# Mutating a nanobody against a glyoxalase-like protein

The target is a glyoxalase-like domain-containing protein from Gammaproteobacteria.

Target sequence: MSGPAQFGVIVYTANPAGLAHFYLELFDMVELKSTPELVSLGKEGLNIVLHSPPQGIEFTSPGPVKAFITVASIRDSKSRAEQLGGTALEGEWSNPIFKVANILDPENNPIQLREFI

Starting nanobody, numbered sequentially along the chain: QVQLQESGGGLVQAGGSLRLSCAASGRTSNVYIMGWYRQAPGKERELVATIGAKDLIDYADSVRGRFTIARDNAKNTVYLQMNSLNPEDTAVYYCNALDLGGGPFGIYRYWGQGTQVTVSS

The two are predicted to dock like this:
Amino acid sequence: MSGPAQFGVIVYTANPAGLAHFYLELFDMVELKSTPELVSLGKEGLNIVLHSPPQGIEFTSPGPVKAFITVASIRDSKSRAEQLGGTALEGEWSNPIFKVANILDPENNPIQLREFI
Amino acid sequence: QVQLQESGGGLVQAGGSLRLSCAASGRTSNVYIMGWYRQAPGKERELVATIGAKDLIDYADSVRGRFTIARDNAKNTVYLQMNSLNPEDTAVYYCNALDLGGGPFGIYRYWGQGTQVTVSS
Repeated sequence: MSGPAQFGVIVYTANPAGLAHFYLELFDMVELKSTPELVSLGKEGLNIVLHSPPQGIEFTSPGPVKAFITVASIRDSKSRAEQLGGTALEGEWSNPIFKVANILDPENNPIQLREFI
Repeated sequence: QVQLQESGGGLVQAGGSLRLSCAASGRTSNVYIMGWYRQAPGKERELVATIGAKDLIDYADSVRGRFTIARDNAKNTVYLQMNSLNPEDTAVYYCNALDLGGGPFGIYRYWGQGTQVTVSS
């Protein structure tokens, strides 16, 4: 039995269901809750909550916070992101433990991809 | 190491039109989002319009339907067509560019020097 999410990020979007499709398909997440105002997705203890924006709040995008998600293959995830309406950005960097690269979701929110070496 | 050069500002009568241009030069390969901000005297700088990856466009509500942003990727140039101008549009307009892939963590914002738009009644 699961309770409310305890760890996650909120992504504000005028189209929660549409943006959630990207995260569901790209990262093999599961849908935990869906209403017209939000879709909550989960994977391995992390929630991503796609939520309609609060009225009267303006966002400068992108902000200083960037999510990272470990994937099996940066190359495959970049290709799949493009198929799903996101954007693969140029560049790949590494340390001794993992490689990283960047993508944008369909609303130009940046995401760091990680791949263990 | 992105430089932005604005042009096209000036004085115009209310109801008139202006077209602003902003050319980007330098290391532009990861500049995926460009746009325009403006700052009127005594006010905070505010977003006017952005154009991002896959030509995702956003407008401030105050300019929607009157202003049009477009980009020529071959020239690394963004344009702002401003129609139906009113005195409240008077401001310094700044071009902005975001380098989203300049490093594993970096998001770098670059600003132009600004171009004055003055709308007389």

All structures and binding effects described here are computed predictions, not measurements.

## 1. G102M

The binder's Gly102, in CDR3, only grazes target Trp93. Is G102M predicted to be beneficial, detrimental or neutral?

Neutral, so the starting sequence remains the working design. Methionine also just grazes Trp93, apparently finding little to grip, although binder Ile33 and Ile107 pick up contacts with target Asn108 and Pro110, respectively.

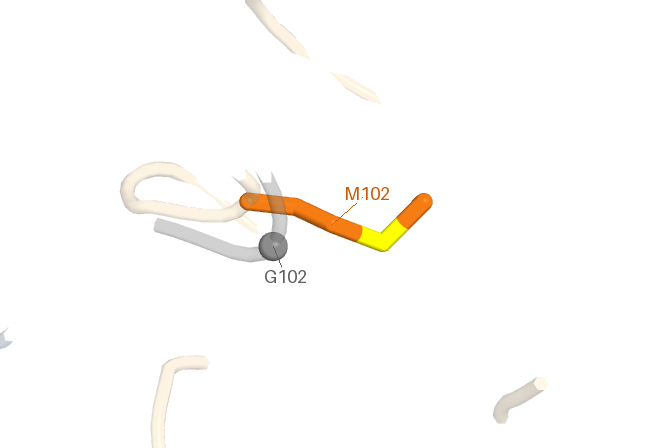
G102M, with the old side chain gray and the new one orange; target residues, blue in close-ups, are too distant to appear here. Dashes in these pictures mark polar contacts in a single prediction; the text goes by what most predictions agree on, which may be fewer bonds.

## 2. P104D

In CDR3, Pro104 rests against target Trp93, and its backbone hydrogen-bonds to target Gln112. Which word fits predicted binding with P104D: stronger or weaker?

Stronger, and P104D enters the working design. The aspartate makes no lasting contact, but the binder shifts. Its Asn30 now meets target Leu89 and hydrogen-bonds to target Asn102, and its Tyr32 moves from Leu89 to target Leu104, while some CDR3 packing is lost. The benefit probably comes from releasing proline's backbone constraint more than from adding charge.

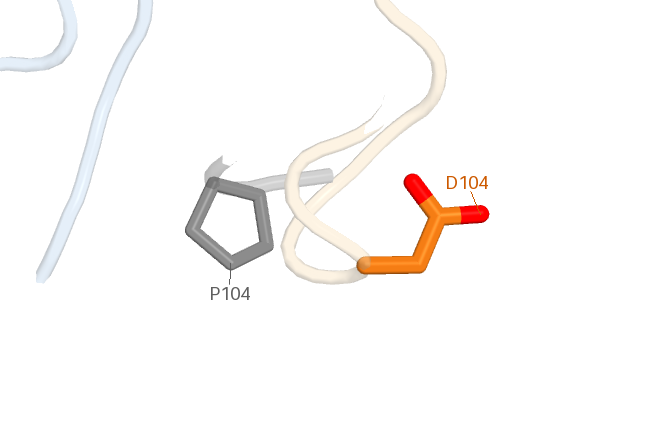
P104D, with the old binder laid onto the new pose.

## 3. A53D+G103N

Ala53 in CDR2 lies against target Thr87, its backbone hydrogen-bonded to target Asn108. Gly103 in CDR3 brushes target Trp93 and Val100. Is A53D+G103N a predicted gain, loss or wash?

A large loss, and the pair is dropped. Asp53 keeps alanine's contacts, adds a hydrogen bond to Thr87 and reaches target Leu104, while Asn103 leans on Trp93. These contacts do not explain the result. Burying a charge beside leucine may be costly, but neither mutation is tested alone.

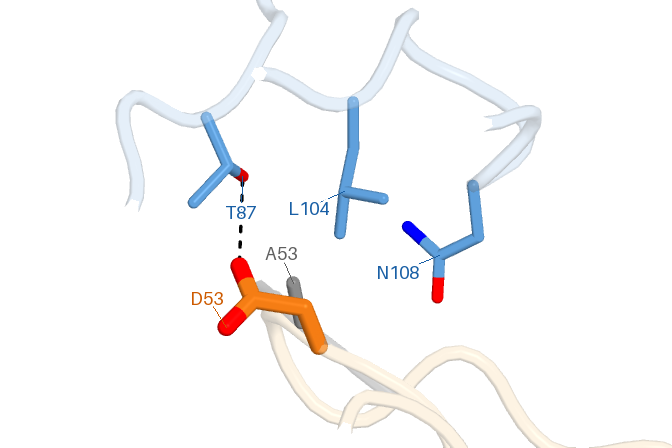
A53D with target Thr87, Leu104 and Asn108.

## 4. L100Y+G103L

In CDR3, Leu100 sits against target Leu89, Asn102 and Pro110, and Gly103 skims target Trp93 and Val100. If you introduce L100Y+G103L, does predicted binding go down?

Yes, it drops, so neither is kept. Tyr100 trades Asn102 for target Leu104, and Leu103 finds no steady partner. Binder Tyr32 and Ile33 gain contacts, but binder Asn30 loses its packing on Leu89 and its hydrogen bonds to Asn102 and the target's Glu90 backbone. The combined bulk may displace CDR1.

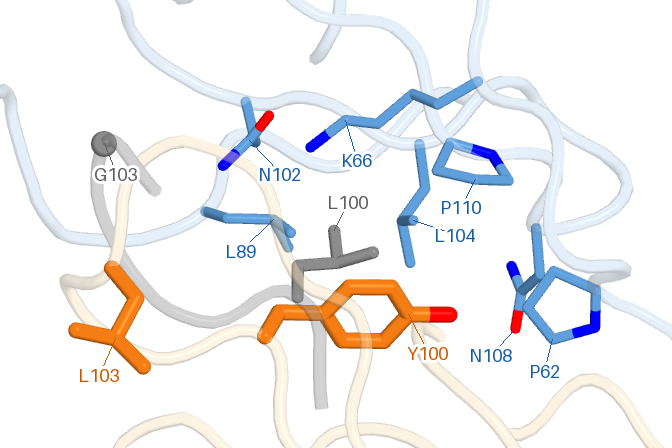
L100Y+G103L with target residues including Leu89, Asn102, Leu104 and Pro110.

## 5. G101I

Gly101 in CDR3 makes only glancing contact with target Trp93 and Asn102. Which label suits the predicted effect of G101I: beneficial, detrimental or neutral?

Detrimental, and glycine stays. Isoleucine settles on nothing. The backbone of binder Gly103 gains a hydrogen bond to target Gln112, but binder Asn30 again lets go of target Leu89, Glu90 and Asn102. A side chain that branches next to the backbone may reshape CDR3 at CDR1's expense.

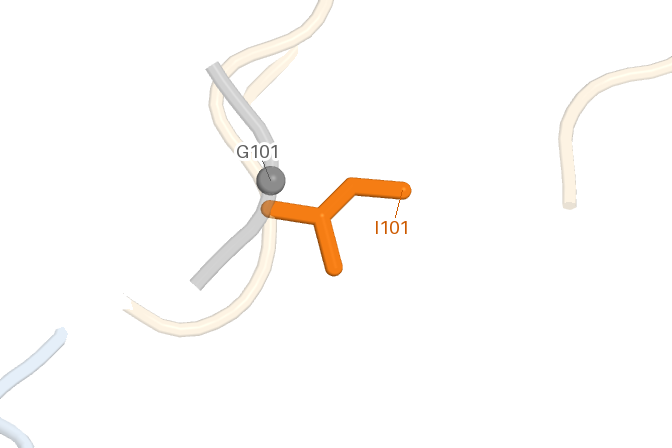
A close view of G101I.

## 6. G101K

The same Gly101, at the fringe of target Trp93 and Asn102, now becomes lysine. Is modelled binding with G101K stronger or weaker?

Neither; it is about equal, and the working design stands. Lysine has no stable contact. Binder Leu100 and Ile107 gain packing on target Lys66 and Pro110, respectively, while binder Asn30 leaves target Leu89 but keeps its hydrogen bonds. Their survival may be why lysine is tolerated where isoleucine is not.

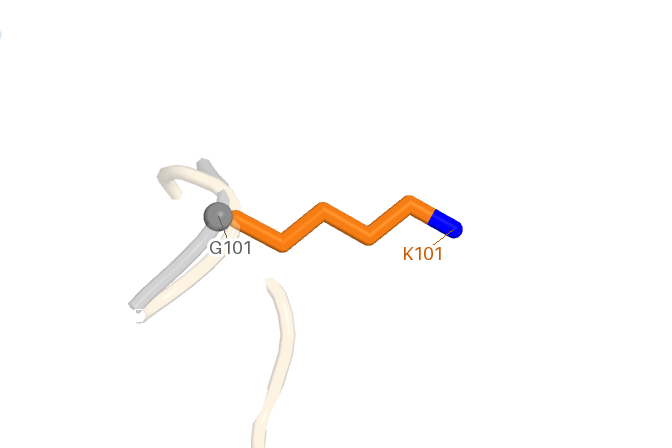
A close view of G101K.

## 7. Y32F+F105D

Tyr32 in CDR1 touches target Leu104, and Phe105 in CDR3 lies against target Gln112. A quick check on Y32F+F105D: predicted gain, loss or wash?

A gain, and both are carried forward. Phe32 keeps Leu104 and adds target Pro62, while Asp105 hydrogen-bonds to Gln112. A ring without a hydroxyl plausibly suits the nonpolar patch, and a carboxylate suits glutamine's amide, but this variant cannot divide the credit.

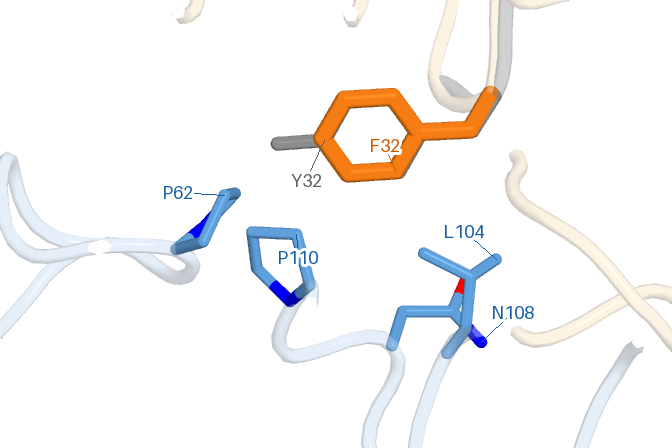
Y32F with target Pro62, Leu104, Asn108 and Pro110.

## 8. I33L+G52P

Ile33 in CDR1 rests on target Pro62, and Gly52 in CDR2 just reaches target Asn108. Does introducing I33L+G52P lower predicted binding?

Yes, it drops sharply, and both are discarded. The binder can no longer be placed reliably, so there are no contacts to interpret. Proline may distort CDR2, or leucine may fit poorly in isoleucine's place.

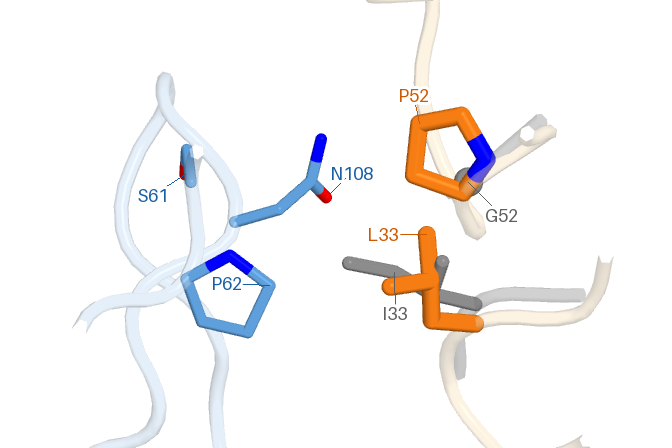
I33L+G52P with target Ser61, Pro62 and Asn108.

## 9. K54Q

Lys54 in CDR2 forms a salt bridge with target Glu82 and lies along target Thr87. Would you expect K54Q to be beneficial, detrimental or neutral?

Detrimental in the prediction, so lysine remains. Glutamine hydrogen-bonds to Thr87 and the target's Gly86 backbone, but these neutral interactions seem a poor exchange for the charge pair with the target's helix.

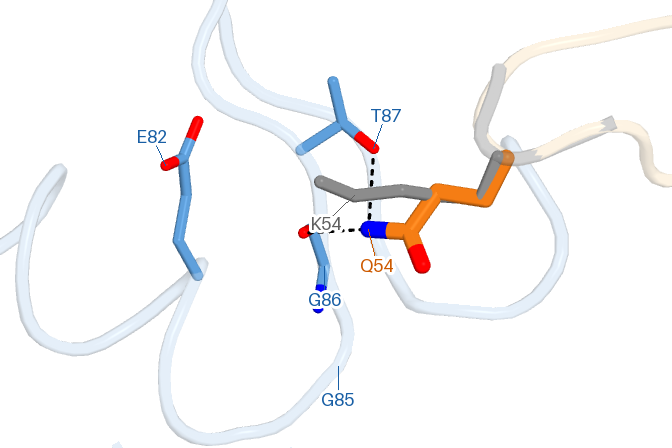
K54Q with target Glu82, Gly85, Gly86 and Thr87.

## 10. G103L

Binder Gly103 lightly touches target Trp93, Val100 and Gln112. With G103L alone, is computed binding stronger or weaker?

Weaker, and glycine is retained. Leucine packs against target Trp93, Ser94 and Val100, and the backbone of binder Gly101 gains a hydrogen bond to target Asn102. The added contacts leave the decline unexplained; perhaps the loop needs glycine's flexibility.

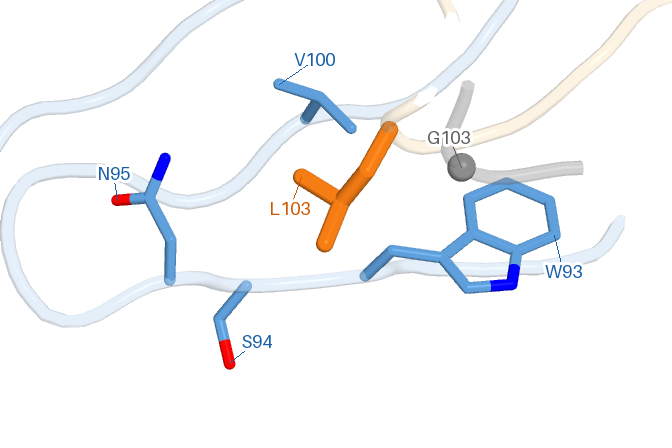
G103L with target Trp93, Ser94, Asn95 and Val100.

## 11. G52N

Binder Gly52 sits at the edge of contact with target Asn108. Does G52N come out as a predicted gain, loss or wash?

A large loss, leaving the working design unchanged. No dependable binding arrangement emerges. This CDR2 position may lack room for a side chain, or need a backbone shape that favors glycine.

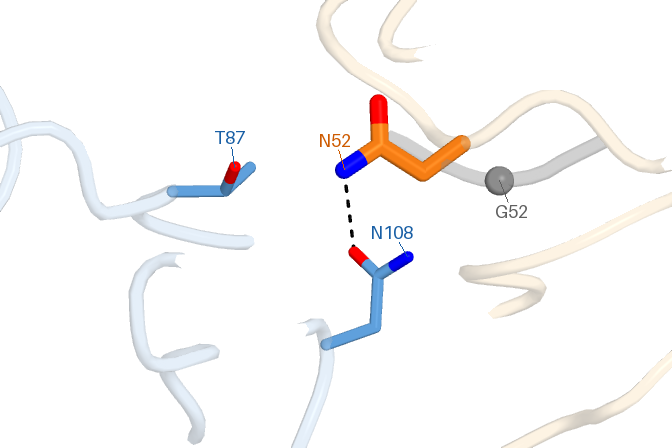
G52N with target Thr87 and Asn108.

## 12. F32Y+L56E

Binder Phe32 contacts target Pro62 and Leu104, while Leu56 in CDR2 covers target Glu107 and Asn108. If you make F32Y+L56E, does modelled binding fall?

Yes, it falls, and the pair is set aside. Tyr32 keeps the same partners. Glu56 hydrogen-bonds to Asn108 but gives up leucine's packing. Binder Ala53 loses target Thr87 and Asn108, though binder Lys54 gains a hydrogen bond to the target's Gly86 backbone. Repulsion from Glu107 could be unsettling CDR2, but the restored hydroxyl may also matter.

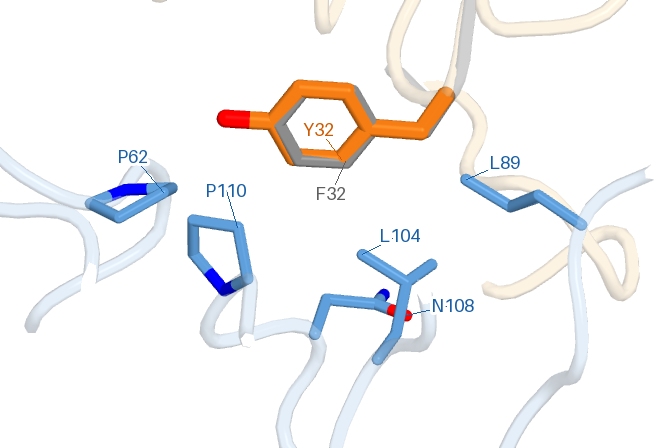
F32Y with target Pro62, Leu89, Leu104, Asn108 and Pro110.

## 13. R27F+K54G

Arg27 in CDR1 has no regular target partner, whereas binder Lys54 pairs with target Glu82 and touches target Thr87. Is the computed effect of R27F+K54G beneficial, detrimental or neutral?

Strongly detrimental, so neither is adopted. The binder's position becomes uncertain. Harm from losing the salt bridge would agree with K54Q, although the new phenylalanine may share the blame.

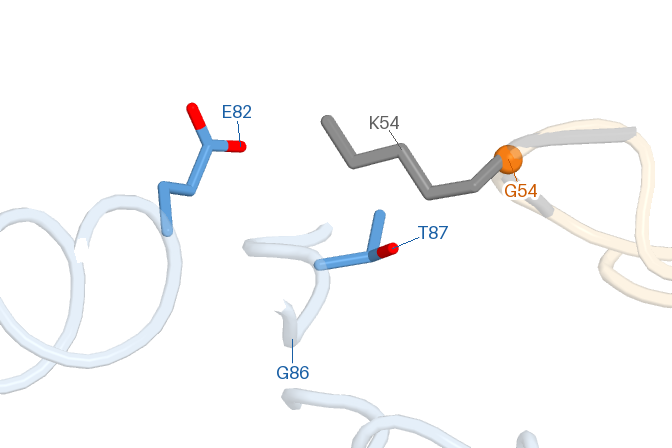
K54G with target Glu82, Gly86 and Thr87.

## 14. D104S

Binder Asp104 only brushes target Lys66 and Gln112. Which describes predicted binding with D104S: stronger or weaker?

Neither; it is about the same, and aspartate stays. Ser104 hydrogen-bonds to Lys66 through its backbone. The negative charge appears dispensable, supporting the idea that P104D helps by removing proline.

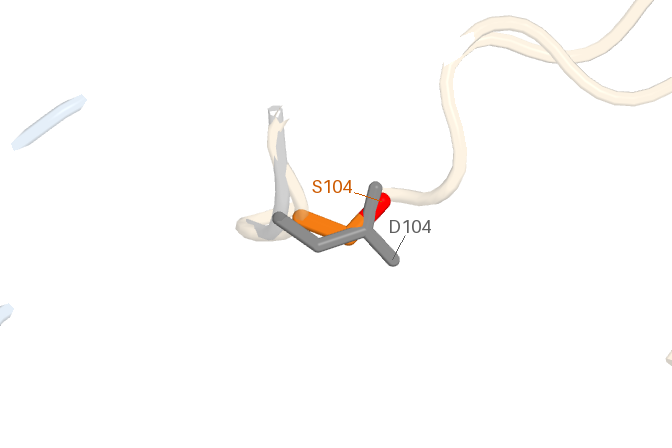
A close view of D104S.

## 15. D104F

Binder Asp104, still scarcely touching target Lys66 and Gln112, now becomes phenylalanine. Is D104F a computed gain, loss or wash?

A gain, and it joins the working design. The ring nestles against target Trp93, Ser94, Asn95, Phe98 and Val100. The backbone of binder Gly103 hydrogen-bonds to Lys66 and Gln112, and binder Ile33 reaches target Asn108, though binder Asp105 loses its bond to Gln112. Covering this aromatic and nonpolar patch probably supplies what aspartate and serine cannot.

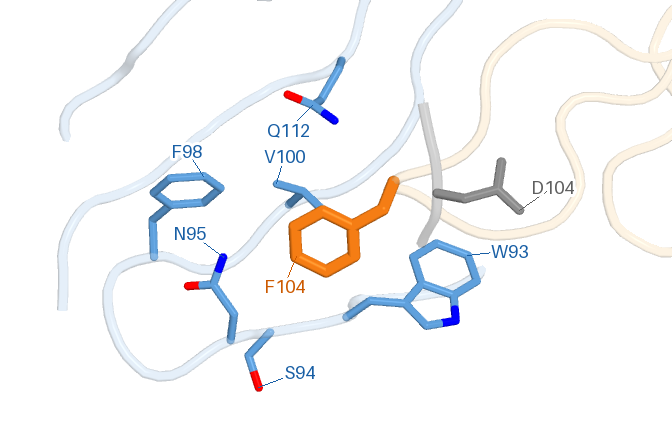
D104F with target Trp93, Ser94, Asn95, Phe98, Val100 and Gln112.

## 16. F32P+R109T

Binder Phe32 now lies against target Pro62, Leu104 and Pro110, while Arg109 in CDR3 grazes target Thr60 and Pro62. Does predicted binding go down with F32P+R109T?

Yes, it declines, and neither is kept. Pro32 touches target Leu89 and Leu104, missing the target's prolines, and Thr109 has no lasting contact. Binder Leu100 and Gly103 disengage from target Lys66, although the binder's Gly101 backbone bonds to target Asn102. Loss of the aromatic ring is a plausible cause, but it is not isolated here.

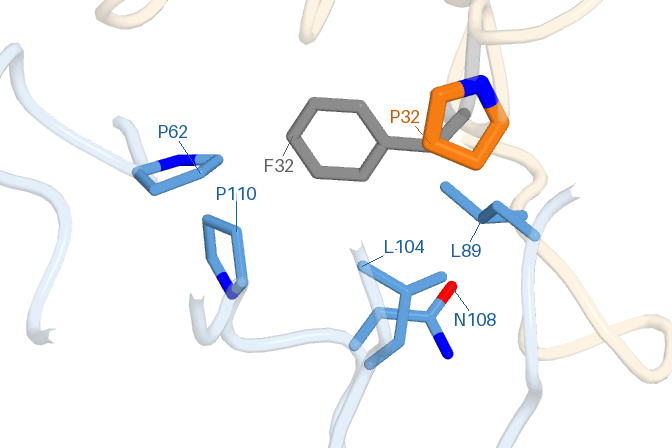
F32P with target Pro62, Leu89, Leu104, Asn108 and Pro110.

## 17. G52L

Binder Gly52 has only its faint contact with target Asn108. Which label does the prediction give G52L: beneficial, detrimental or neutral?

Detrimental by a wide margin, so glycine remains. Leucine presses on Asn108, but binder Ile33 and Leu56 lose that residue, and Leu56 also leaves target Glu107. Together with G52N, this suggests that a side chain here crowds its neighbors, whether polar or nonpolar.

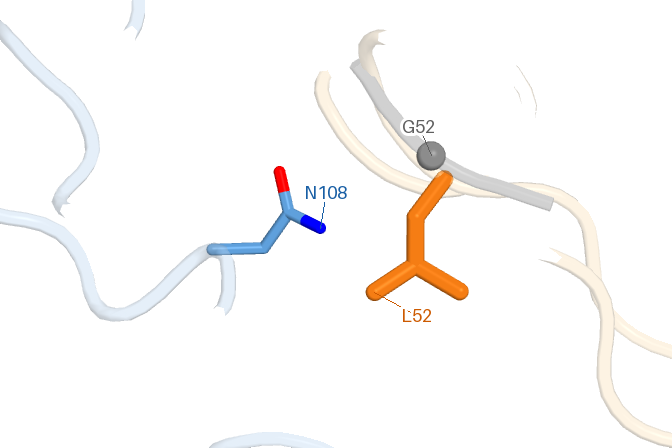
G52L with target Asn108.

## 18. D105G

Binder Asp105 now hydrogen-bonds to target Lys66 through its backbone. Is binding expected to be stronger or weaker with D105G?

Neither; the prediction is about level, and the working design keeps aspartate. Glycine makes the same backbone bond, so the side chain seems to matter little at this stage. Binder Leu47 and Arg109 gain contacts along target Thr60 to Pro62, while binder Ile33 and Ile107 lose target Asn108 and Pro64, respectively.

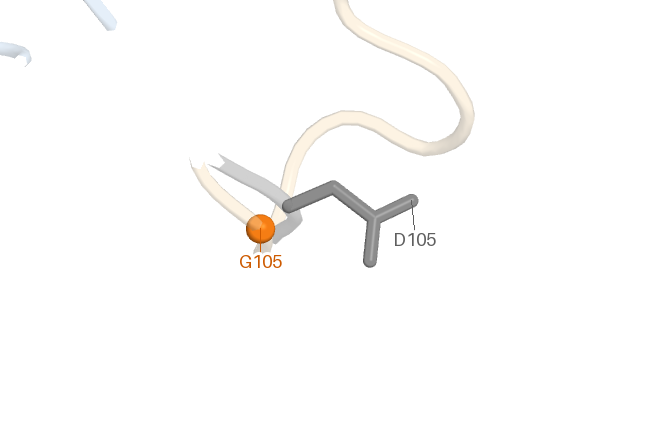
A close view of D105G.

## 19. F104P

Binder Phe104 covers target Trp93, Ser94, Asn95, Phe98 and Val100. A quick check on F104P: predicted gain, loss or wash?

A large loss, and phenylalanine stays. Proline retains only Trp93 from that patch, adding a backbone hydrogen bond to target Gln112. Despite some new contacts elsewhere, binder Asn30 loses its bond to target Asn102, and binder Phe32 slides from target Pro62 and Leu104 to Leu89. Proline probably both uncovers the patch and pulls CDR1 out of place.

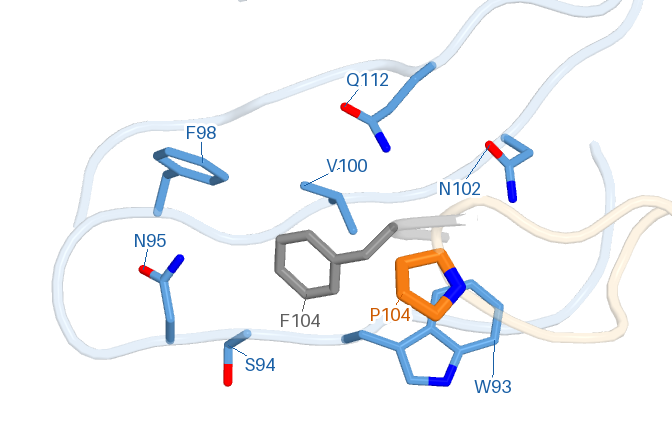
F104P with target residues including Trp93, Phe98, Val100 and Gln112.

## What this target wants from a binder

The best design carries Y32F+P104F+F105D. It is predicted to bind far better than the start, with a confidently modelled interface.

Final sequence: QVQLQESGGGLVQAGGSLRLSCAASGRTSNVFIMGWYRQAPGKERELVATIGAKDLIDYADSVRGRFTIARDNAKNTVYLQMNSLNPEDTAVYYCNALDLGGGFDGIYRYWGQGTQVTVSS

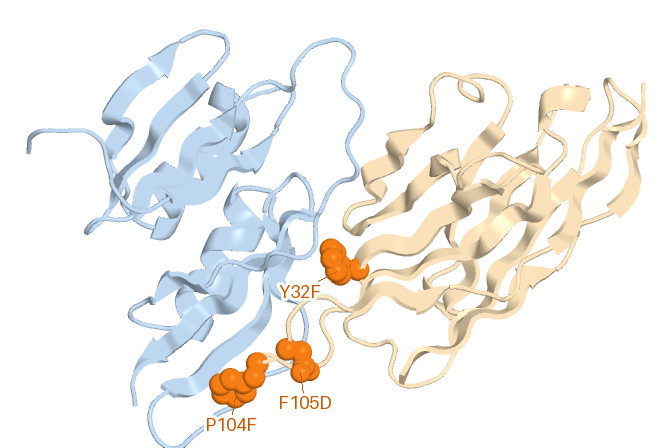
The whole final complex, with the target pale blue, the binder pale orange and side chains that differ from the start as orange spheres.

In CDR3, the predictions favor an aromatic ring at binder position 104, facing target Trp93, Phe98 and Val100. Small polar residues do less well there, and proline does worst. They also favor glycine at binder position 103, whose backbone bonds to target Lys66 and Gln112. Binder Leu100 and Ile107 supply nonpolar packing around target Pro110. Binder positions 102 and 105 look more tolerant, and 101 accepts lysine but suffers with isoleucine.

In CDR1, the favored arrangement has Asn30 hydrogen-bonded to target Glu90 and Asn102, with nonpolar Phe32 and Ile33 against target Pro62. In CDR2, it has glycine at position 52 and a positive Lys54 opposite target Glu82. Small Ala53 and nonpolar Leu56 are worth keeping, though the evidence against acids there comes only from paired mutations.

Above all, the predictions argue against a side chain at binder position 52, proline at 104, and loss of the salt bridge or Asn30's hydrogen bonds. Added contacts alone do not ensure stronger predicted binding.